# Reshaping an antibody interface against a MoaD/ThiS family protein

The target is a MoaD/ThiS family protein from Ignisphaera aggregans, and the binder is an antibody Fv. The site covers a strand, the loop that follows it and a neighbouring helix. Every structure and outcome here is a prediction, with no binding measurements behind it.

Target sequence: MRLKIKLFSVYKEAFGLHEITVELHANEITVENLINTLATISAKFNKIVKEFPPAILVNGLPLQKSDKIYGDCEVVLFPPASGGFLVKSFSSLRGTSNSKIS

Starting Fv: VH: EVQLVESGAEVKKPGASVKVSCKASGYAFDISTIHWVRQAPGQRLEWMGWIKINSGETKYSQKFQDRVTITRDTSASTAYMELSSLRSEDTAIYYCARQKPGVKGEGSNHWSSALEYWGQGTLVTVSS VL: QSALTQPASVSGSPGQSITISCTGTSSDVGGYYGVSWFQQHPGKAPKLMLYDVSRRPSGVSSRFSGSKSGNTASLTISGLQAEDEADYYCSSEVSEYTYVFGGGTKLTVL

Co-folded model of the target and the binder:
Amino acid sequence: MRLKIKLFSVYKEAFGLHEITVELHANEITVENLINTLATISAKFNKIVKEFPPAILVNGLPLQKSDKIYGDCEVVLFPPASGGFLVKSFSSLRGTSNSKIS
Amino acid sequence: EVQLVESGAEVKKPGASVKVSCKASGYAFDISTIHWVRQAPGQRLEWMGWIKINSGETKYSQKFQDRVTITRDTSASTAYMELSSLRSEDTAIYYCARQKPGVKGEGSNHWSSALEYWGQGTLVTVSS
Amino acid sequence: QSALTQPASVSGSPGQSITISCTGTSSDVGGYYGVSWFQQHPGKAPKLMLYDVSRRPSGVSSRFSGSKSGNTASLTISGLQAEDEADYYCSSEVSEYTYVFGGGTKLTVL
Repeated sequence: MRLKIKLFSVYKEAFGLHEITVELHANEITVENLINTLATISAKFNKIVKEFPPAILVNGLPLQKSDKIYGDCEVVLFPPASGGFLVKSFSSLRGTSNSKIS
Repeated sequence: EVQLVESGAEVKKPGASVKVSCKASGYAFDISTIHWVRQAPGQRLEWMGWIKINSGETKYSQKFQDRVTITRDTSASTAYMELSSLRSEDTAIYYCARQKPGVKGEGSNHWSSALEYWGQGTLVTVSS
Repeated sequence: QSALTQPASVSGSPGQSITISCTGTSSDVGGYYGVSWFQQHPGKAPKLMLYDVSRRPSGVSSRFSGSKSGNTASLTISGLQAEDEADYYCSSEVSEYTYVFGGGTKLTVL
């Protein structure tokens, strides 16, 4: 499977790019295992996720750690918000873009 | 931390088979590809084959395809390499290695990947 | 299976720079994928020093650098140290996750 990963805030800084594509030799992956895989790719990301675990959108839908990602898709990593405020801000931006791009 | 731990050294007679294990920890085993590479004394590294852990799909070097079988047990986080019809020239250290996930930056058509993590190696000695 | 060509040995003094070459074909070193370099001390597993021609894994010294021109890749070690004495192997991906290795180069630090 190939995942197009959009990176915001500290996660963008960790990779030095707005977007990366990752090729995995599987048909599915959990959110947790994806995050752990990215941590093996980038030492900066590994340090950051321990302090700031990311929130994740997959094809525009919020997923939790135990949820599975299937097939080729778009993934968005952004900082979690206390009380949901920051998540709302990113969801609004993402919702506008994702609904017009398929 | 990522670790690959191989089974212990083995002594075999010509015509026998050997099965080397490679136990993985510290990463998502089922989304990876494991390679087997051998090194005879004083010789270069020689690629033998790989297995995609999720599907069980394998690919073998043309040199070994008639004698090598690579398998896995996902529940045990372990890959296996079996080499049959052993000869004295099969005396070597056998390594397992994990392939780094392929990564590509925005606007690039170039994939970045490598054999990043290696087991400690398993010495197989074939003598009469 | 093709082999990549490396010099059998190279030597240098502490503090010098040395370069190890790896020559292949347009199907491997000159091709689509990338070139990796491995360091191997006696009795140890290979250690990845460079991948994708010039990328260093986390924890690898910036004294190790890589380049490629046509069908020849190069590993350069600057500020040579006694601990750099080892065998060095290049590898190239020739098809989907299929690798070919060079014959190895023994680096001696005098």

Antibody residues carry H: or L: for the heavy or light chain and are numbered sequentially along each; unprefixed residues belong to the target. At the start, CDR-H3 runs along the strand at E19 to E23, while CDR-H1, CDR-H2 and CDR-L3 gather around H25. Each variant is built from and compared with the reference, the best design so far.

## 1. H:D30K and H:Q99N

This pair is expected to give a weaker binder. H:D30 in CDR-H1 and H:Q99 in CDR-H3 only graze H25, yet the variant cannot be placed reliably on the target. The contacts do not say which swap is responsible, and neither is kept.

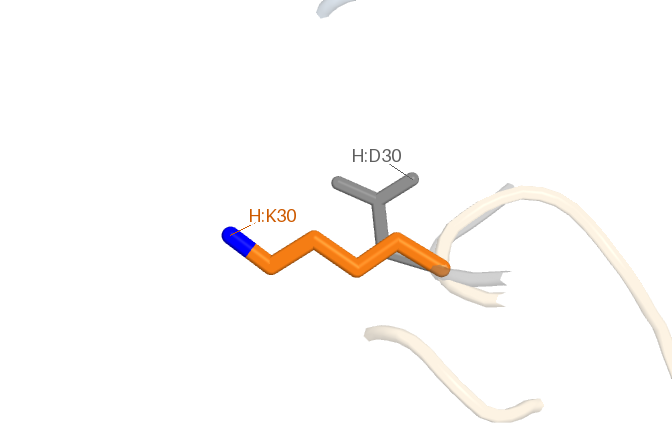
H:D30K, with the old side chain gray and the new one orange; target residues, blue in these close-ups, are too distant to appear here. Dashes in these pictures mark polar contacts in a single prediction; the text goes by what most predictions agree on, which may be fewer bonds.

## 2. H:D30S

Serine is predicted to be tolerated, with no real gain, so the reference stands. The aspartate's marginal touch on H25 gives way to no persistent contact, suggesting that its charge contributes little.

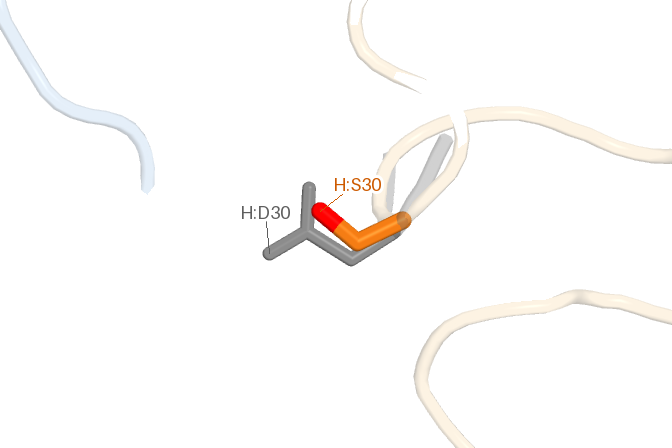
H:D30S, with no target residue near enough to draw.

## 3. H:V103L

The swap is predicted to be damaging and is dropped. This CDR-H3 valine rests against I41 on the helix, whereas the leucine variant has no dependable pose. Both are hydrophobic, so length or branching is the likelier problem.

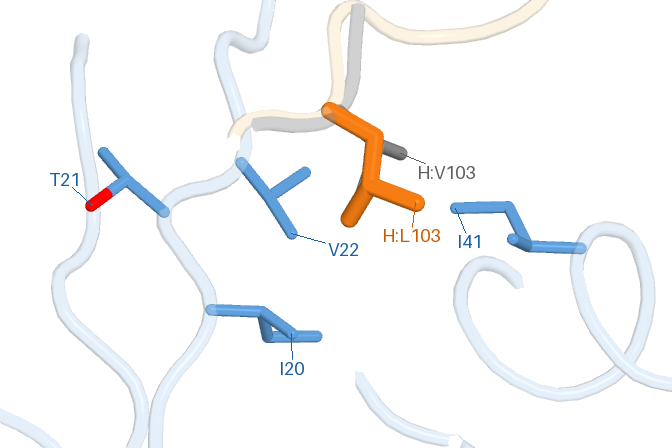
H:V103L beside I20, T21, V22 and I41.

## 4. H:G102P

With proline here, the Fv is expected to be a stronger binder and becomes the reference. The glycine's main-chain hydrogen bond to E23 survives, and the ring adds side-chain contact with that residue. Proline may also hold CDR-H3 in a shape suited to the strand.

Nearby, H:V103 reaches I20, H:K100 hydrogen-bonds to the I41 backbone, and H:I31 forms a main-chain bond with H25, although H:W111 loses V22.

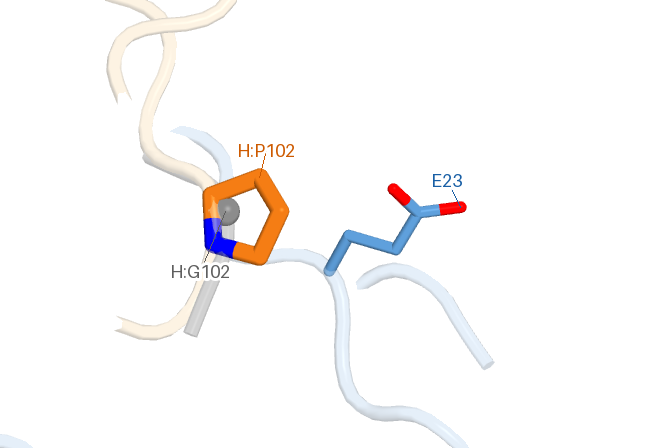
H:G102P next to E23.

## 5. H:K52E and H:V103Y

Together these are predicted to be damaging, and both are discarded. Glutamate in CDR-H2 retains the lysine's contact with H25 and adds a hydrogen bond, but H:I31 and H:T33 lose theirs to that histidine. Tyrosine keeps I41 and trades I20 for V22, while H:P102 loses its packing against E23. As with leucine, a larger residue at H:103 may fit poorly, though either swap could be at fault.

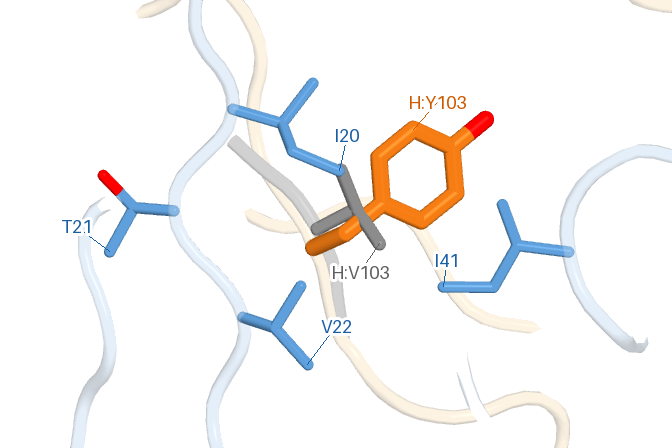
H:V103Y among I20, T21, V22 and I41.

## 6. H:I31H and H:K52N

A much weaker binder is expected from this pair, so it is set aside. The CDR-H1 isoleucine lies against A26, I29 and T37; histidine keeps only I29, picks up N33 and loses the main-chain bond to H25. A polar ring plausibly suits this largely nonpolar patch less well. Asparagine at H:52 bonds to the H25 backbone, but again the H:T33 bond disappears.

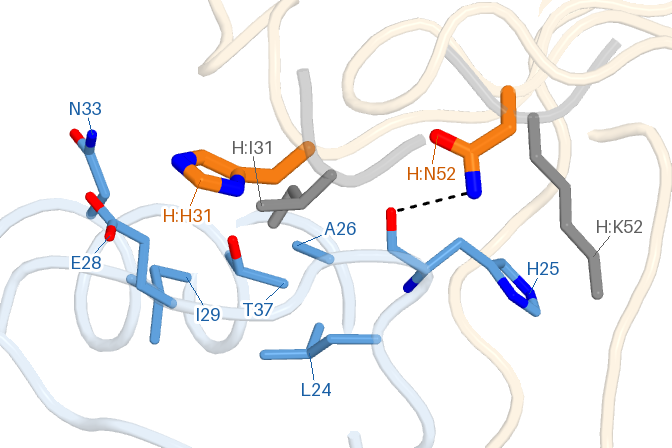
H:I31H and H:K52N near H25, A26, I29, N33 and T37.

## 7. H:Y117F and L:Y97W

The variant is expected to be a weaker binder and is not retained. H:Y117, at the end of CDR-H3, has only a faint contact with T40, which phenylalanine does not sustain. The clearer loss is in CDR-L3, where L:Y97 hydrogen-bonds to E23 and H25 and lies against the histidine. Tryptophan lacks the hydroxyl and scarcely reaches either, making it the likelier cause.

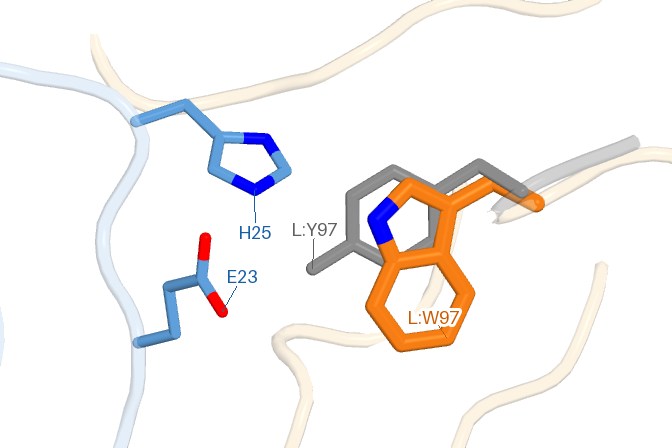
L:Y97W beside E23 and H25.

## 8. H:N54F

Phenylalanine is predicted to be advantageous and enters the reference. The CDR-H2 asparagine meets only A26, whereas the ring spreads across A26, N27 and E28. Covering more of this loop apparently outweighs losing the main-chain bond between H:I31 and H25.

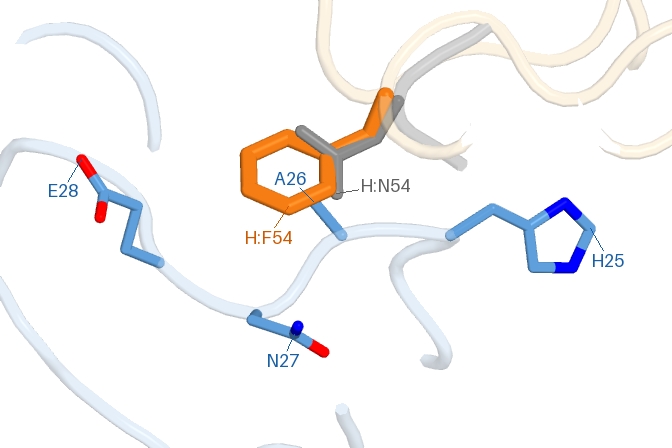
H:N54F by H25, A26, N27 and E28.

## 9. H:K104Q

This single swap is predicted to be severely damaging, and lysine stays. H:K104 pairs its backbone with T21 and lays its side chain against it; with glutamine, no reliable complex emerges. Glutamine could make the same backbone bond, so the lysine's aliphatic stem or charge may matter, but the contacts do not explain so large an effect.

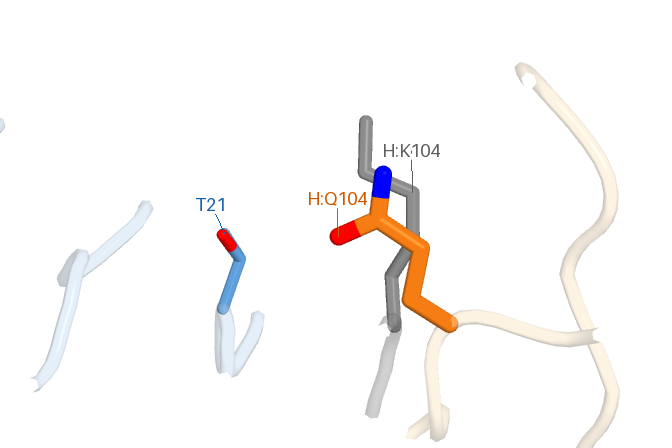
H:K104Q near T21, with the variant laid onto the earlier design's pose.

## 10. H:Y27W and H:G105N

This variant is expected to be a far weaker binder and is abandoned. H:Y27 in CDR-H1 just brushes T40, as H:G105 in CDR-H3 does L17 and E19. After the swaps the pose is uncertain, and such sparse contacts offer no explanation.

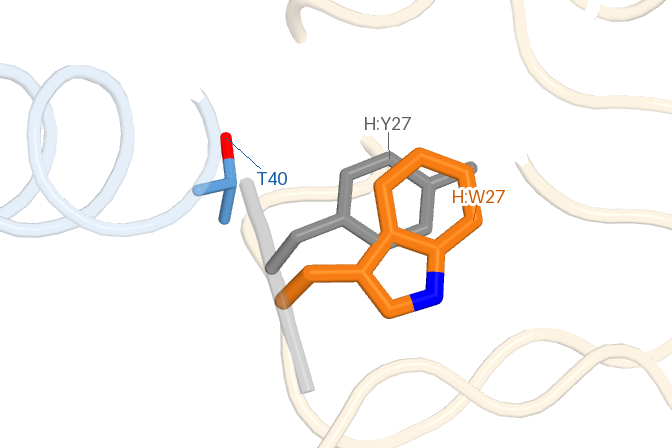
H:Y27W near T40, with the variant superposed on the earlier design's pose.

## 11. H:W111Q

Replacing this CDR-H3 tryptophan is predicted to be highly damaging, so it remains. Its indole spans R2, T21, V22 and E23, and the glutamine variant finds no convincing placement. A small, flexible amide probably cannot replace that broad surface against the strands.

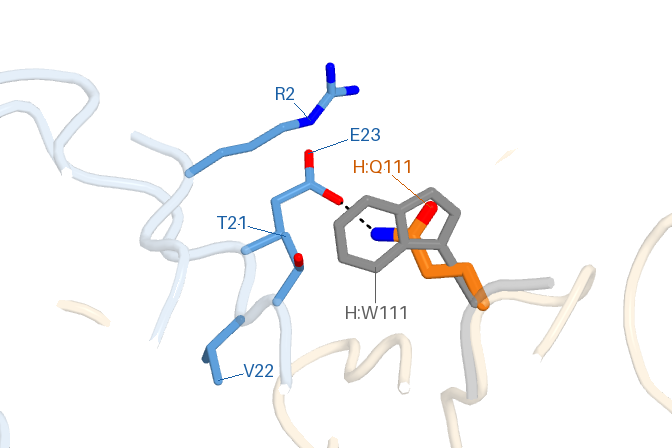
H:W111Q with R2, T21, V22 and E23.

## 12. H:F54W

Tryptophan is predicted to be tolerated but no better, and phenylalanine is retained. It covers the same A26, N27 and E28, while H:K100 gains contact with I41. One ring seems enough for this loop.

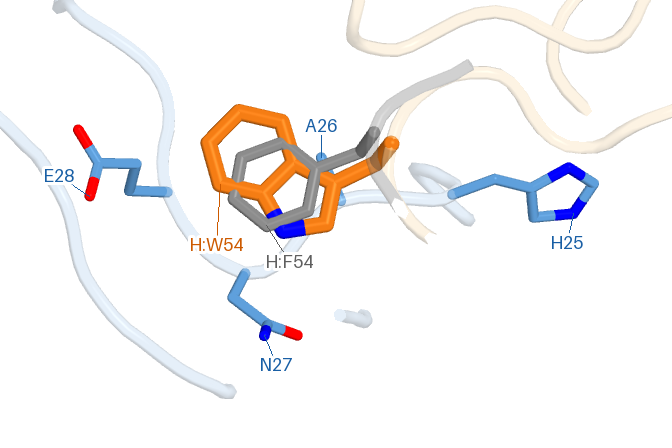
H:F54W alongside H25, A26, N27 and E28.

## 13. H:D30T and H:I31V

These neighbouring swaps are expected to make a stronger binder, and both go forward. Threonine lightly touches H25 and A26, where aspartate had no lasting contact. Valine gives up T37, keeps A26 and I29, and restores the main-chain bond to H25. The shorter side chain may let CDR-H1 settle closer, though its effect cannot be separated from the threonine's.

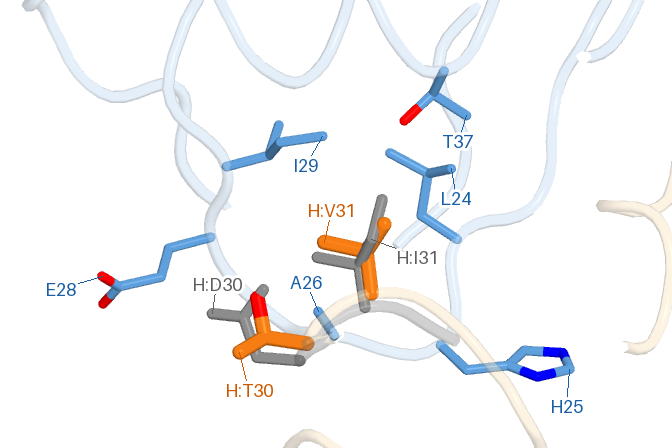
H:D30T and H:I31V near H25, A26, I29 and T37.

## 14. H:T33H and H:P102K

The combination is predicted to be damaging, leaving the reference unchanged. Histidine in CDR-H1 touches H25 but loses the threonine's hydrogen bond. Lysine preserves the main-chain bond to E23 without the proline's packing, and despite its opposite charge no salt bridge appears. H:V31 also loses A26. Either swap could account for the decline.

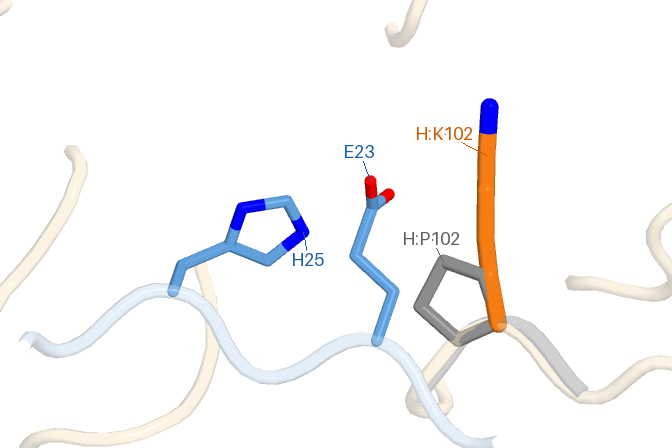
H:P102K near E23 and H25.

## 15. H:A28V and H:G105E

This pair is predicted to be advantageous and joins the reference. Valine in CDR-H1 meets N33 as alanine did, with more nonpolar surface to offer. Glutamate turns the glycine's glancing approach into proper contact with L17, presumably through its methylene groups, and H:V31 gains L24. The benefit may come from either swap or both.

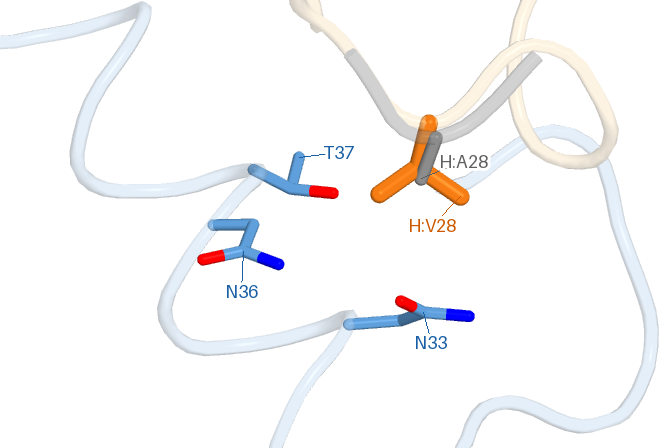
H:A28V beside N33, N36 and T37.

## 16. H:K52L and H:K104M

A weaker binder is expected, and both lysines stay. Leucine still contacts H25, and methionine keeps the backbone bond to T21 but loses the side-chain contact. H:V31 loses both L24 and its bond to H25. Hydrophobic character alone does not seem to replace this pair of lysines.

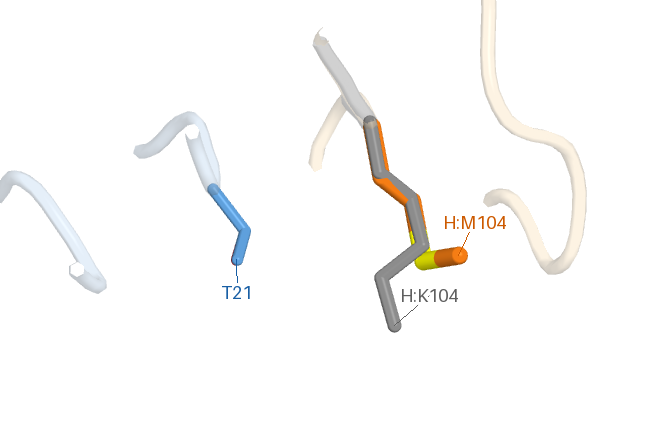
H:K104M next to T21.

## 17. H:V31I and H:F54N

Restoring these two starting residues is predicted to be strongly damaging, and the variant is rejected. Isoleucine keeps the H25 bond and exchanges L24 for T37, while asparagine retreats to A26, leaving N27 and E28. This agrees with the earlier gain from phenylalanine alone, although isoleucine may add to the loss.

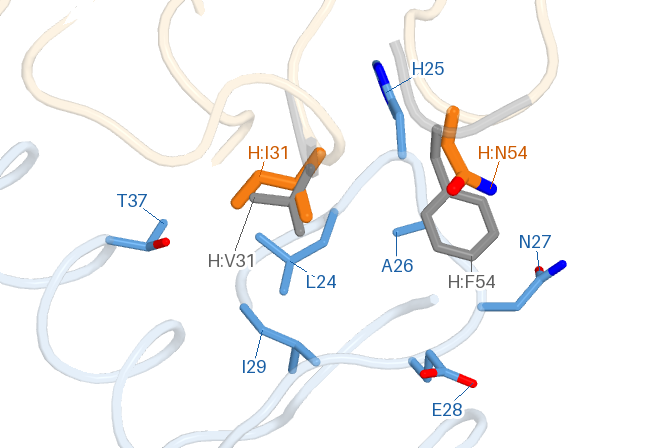
H:V31I and H:F54N with L24, H25, A26, N27, E28, I29 and T37.

## What the target asks of a binder

The best design is variant 15, carrying H:A28V, H:D30T, H:I31V, H:N54F, H:G102P and H:G105E. It is expected to be a much stronger binder than the starting Fv, and its interface is modelled with confidence.

Final Fv: VH: EVQLVESGAEVKKPGASVKVSCKASGYVFTVSTIHWVRQAPGQRLEWMGWIKIFSGETKYSQKFQDRVTITRDTSASTAYMELSSLRSEDTAIYYCARQKPPVKEEGSNHWSSALEYWGQGTLVTVSS VL: QSALTQPASVSGSPGQSITISCTGTSSDVGGYYGVSWFQQHPGKAPKLMLYDVSRRPSGVSSRFSGSKSGNTASLTISGLQAEDEADYYCSSEVSEYTYVFGGGTKLTVL

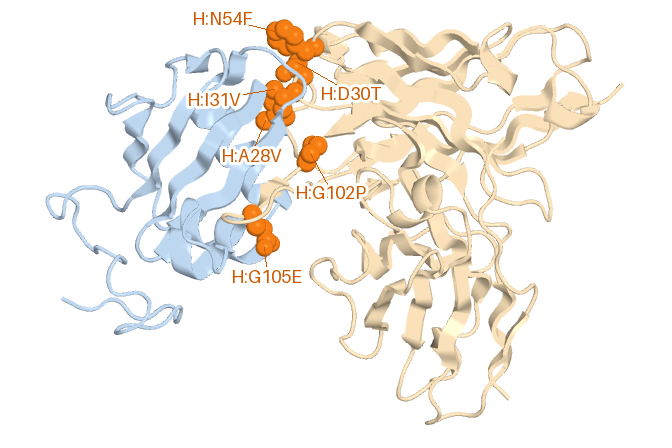
The final complex, with the target pale blue, the binder pale orange and side chains that differ from the start as orange spheres.

The predictions favor a CDR-H3 that pairs with the target strand through main-chain bonds from H:P102, H:K104 and H:E106 to E23, T21 and E19. Single swaps support proline at H:102, compact valine at H:103 against I20 and I41, lysine at H:104 and the broad tryptophan at H:111.

On the target loop, they favor an aromatic ring at H:54 over A26 to E28. Paired swaps give less certain support to a small aliphatic residue at H:31, the hydroxyl-bearing H:T33 and L:Y97 around H25, and lysine at H:52. H:V28, H:T30 and H:E105 likewise succeed only as members of pairs.

The changes to avoid are enlarging H:103, putting glutamine at H:104 or H:111, and disturbing the hydrogen bonds around H25. The variants that give H:52 a new bond to that histidine lose existing ones and are predicted to bind more weakly.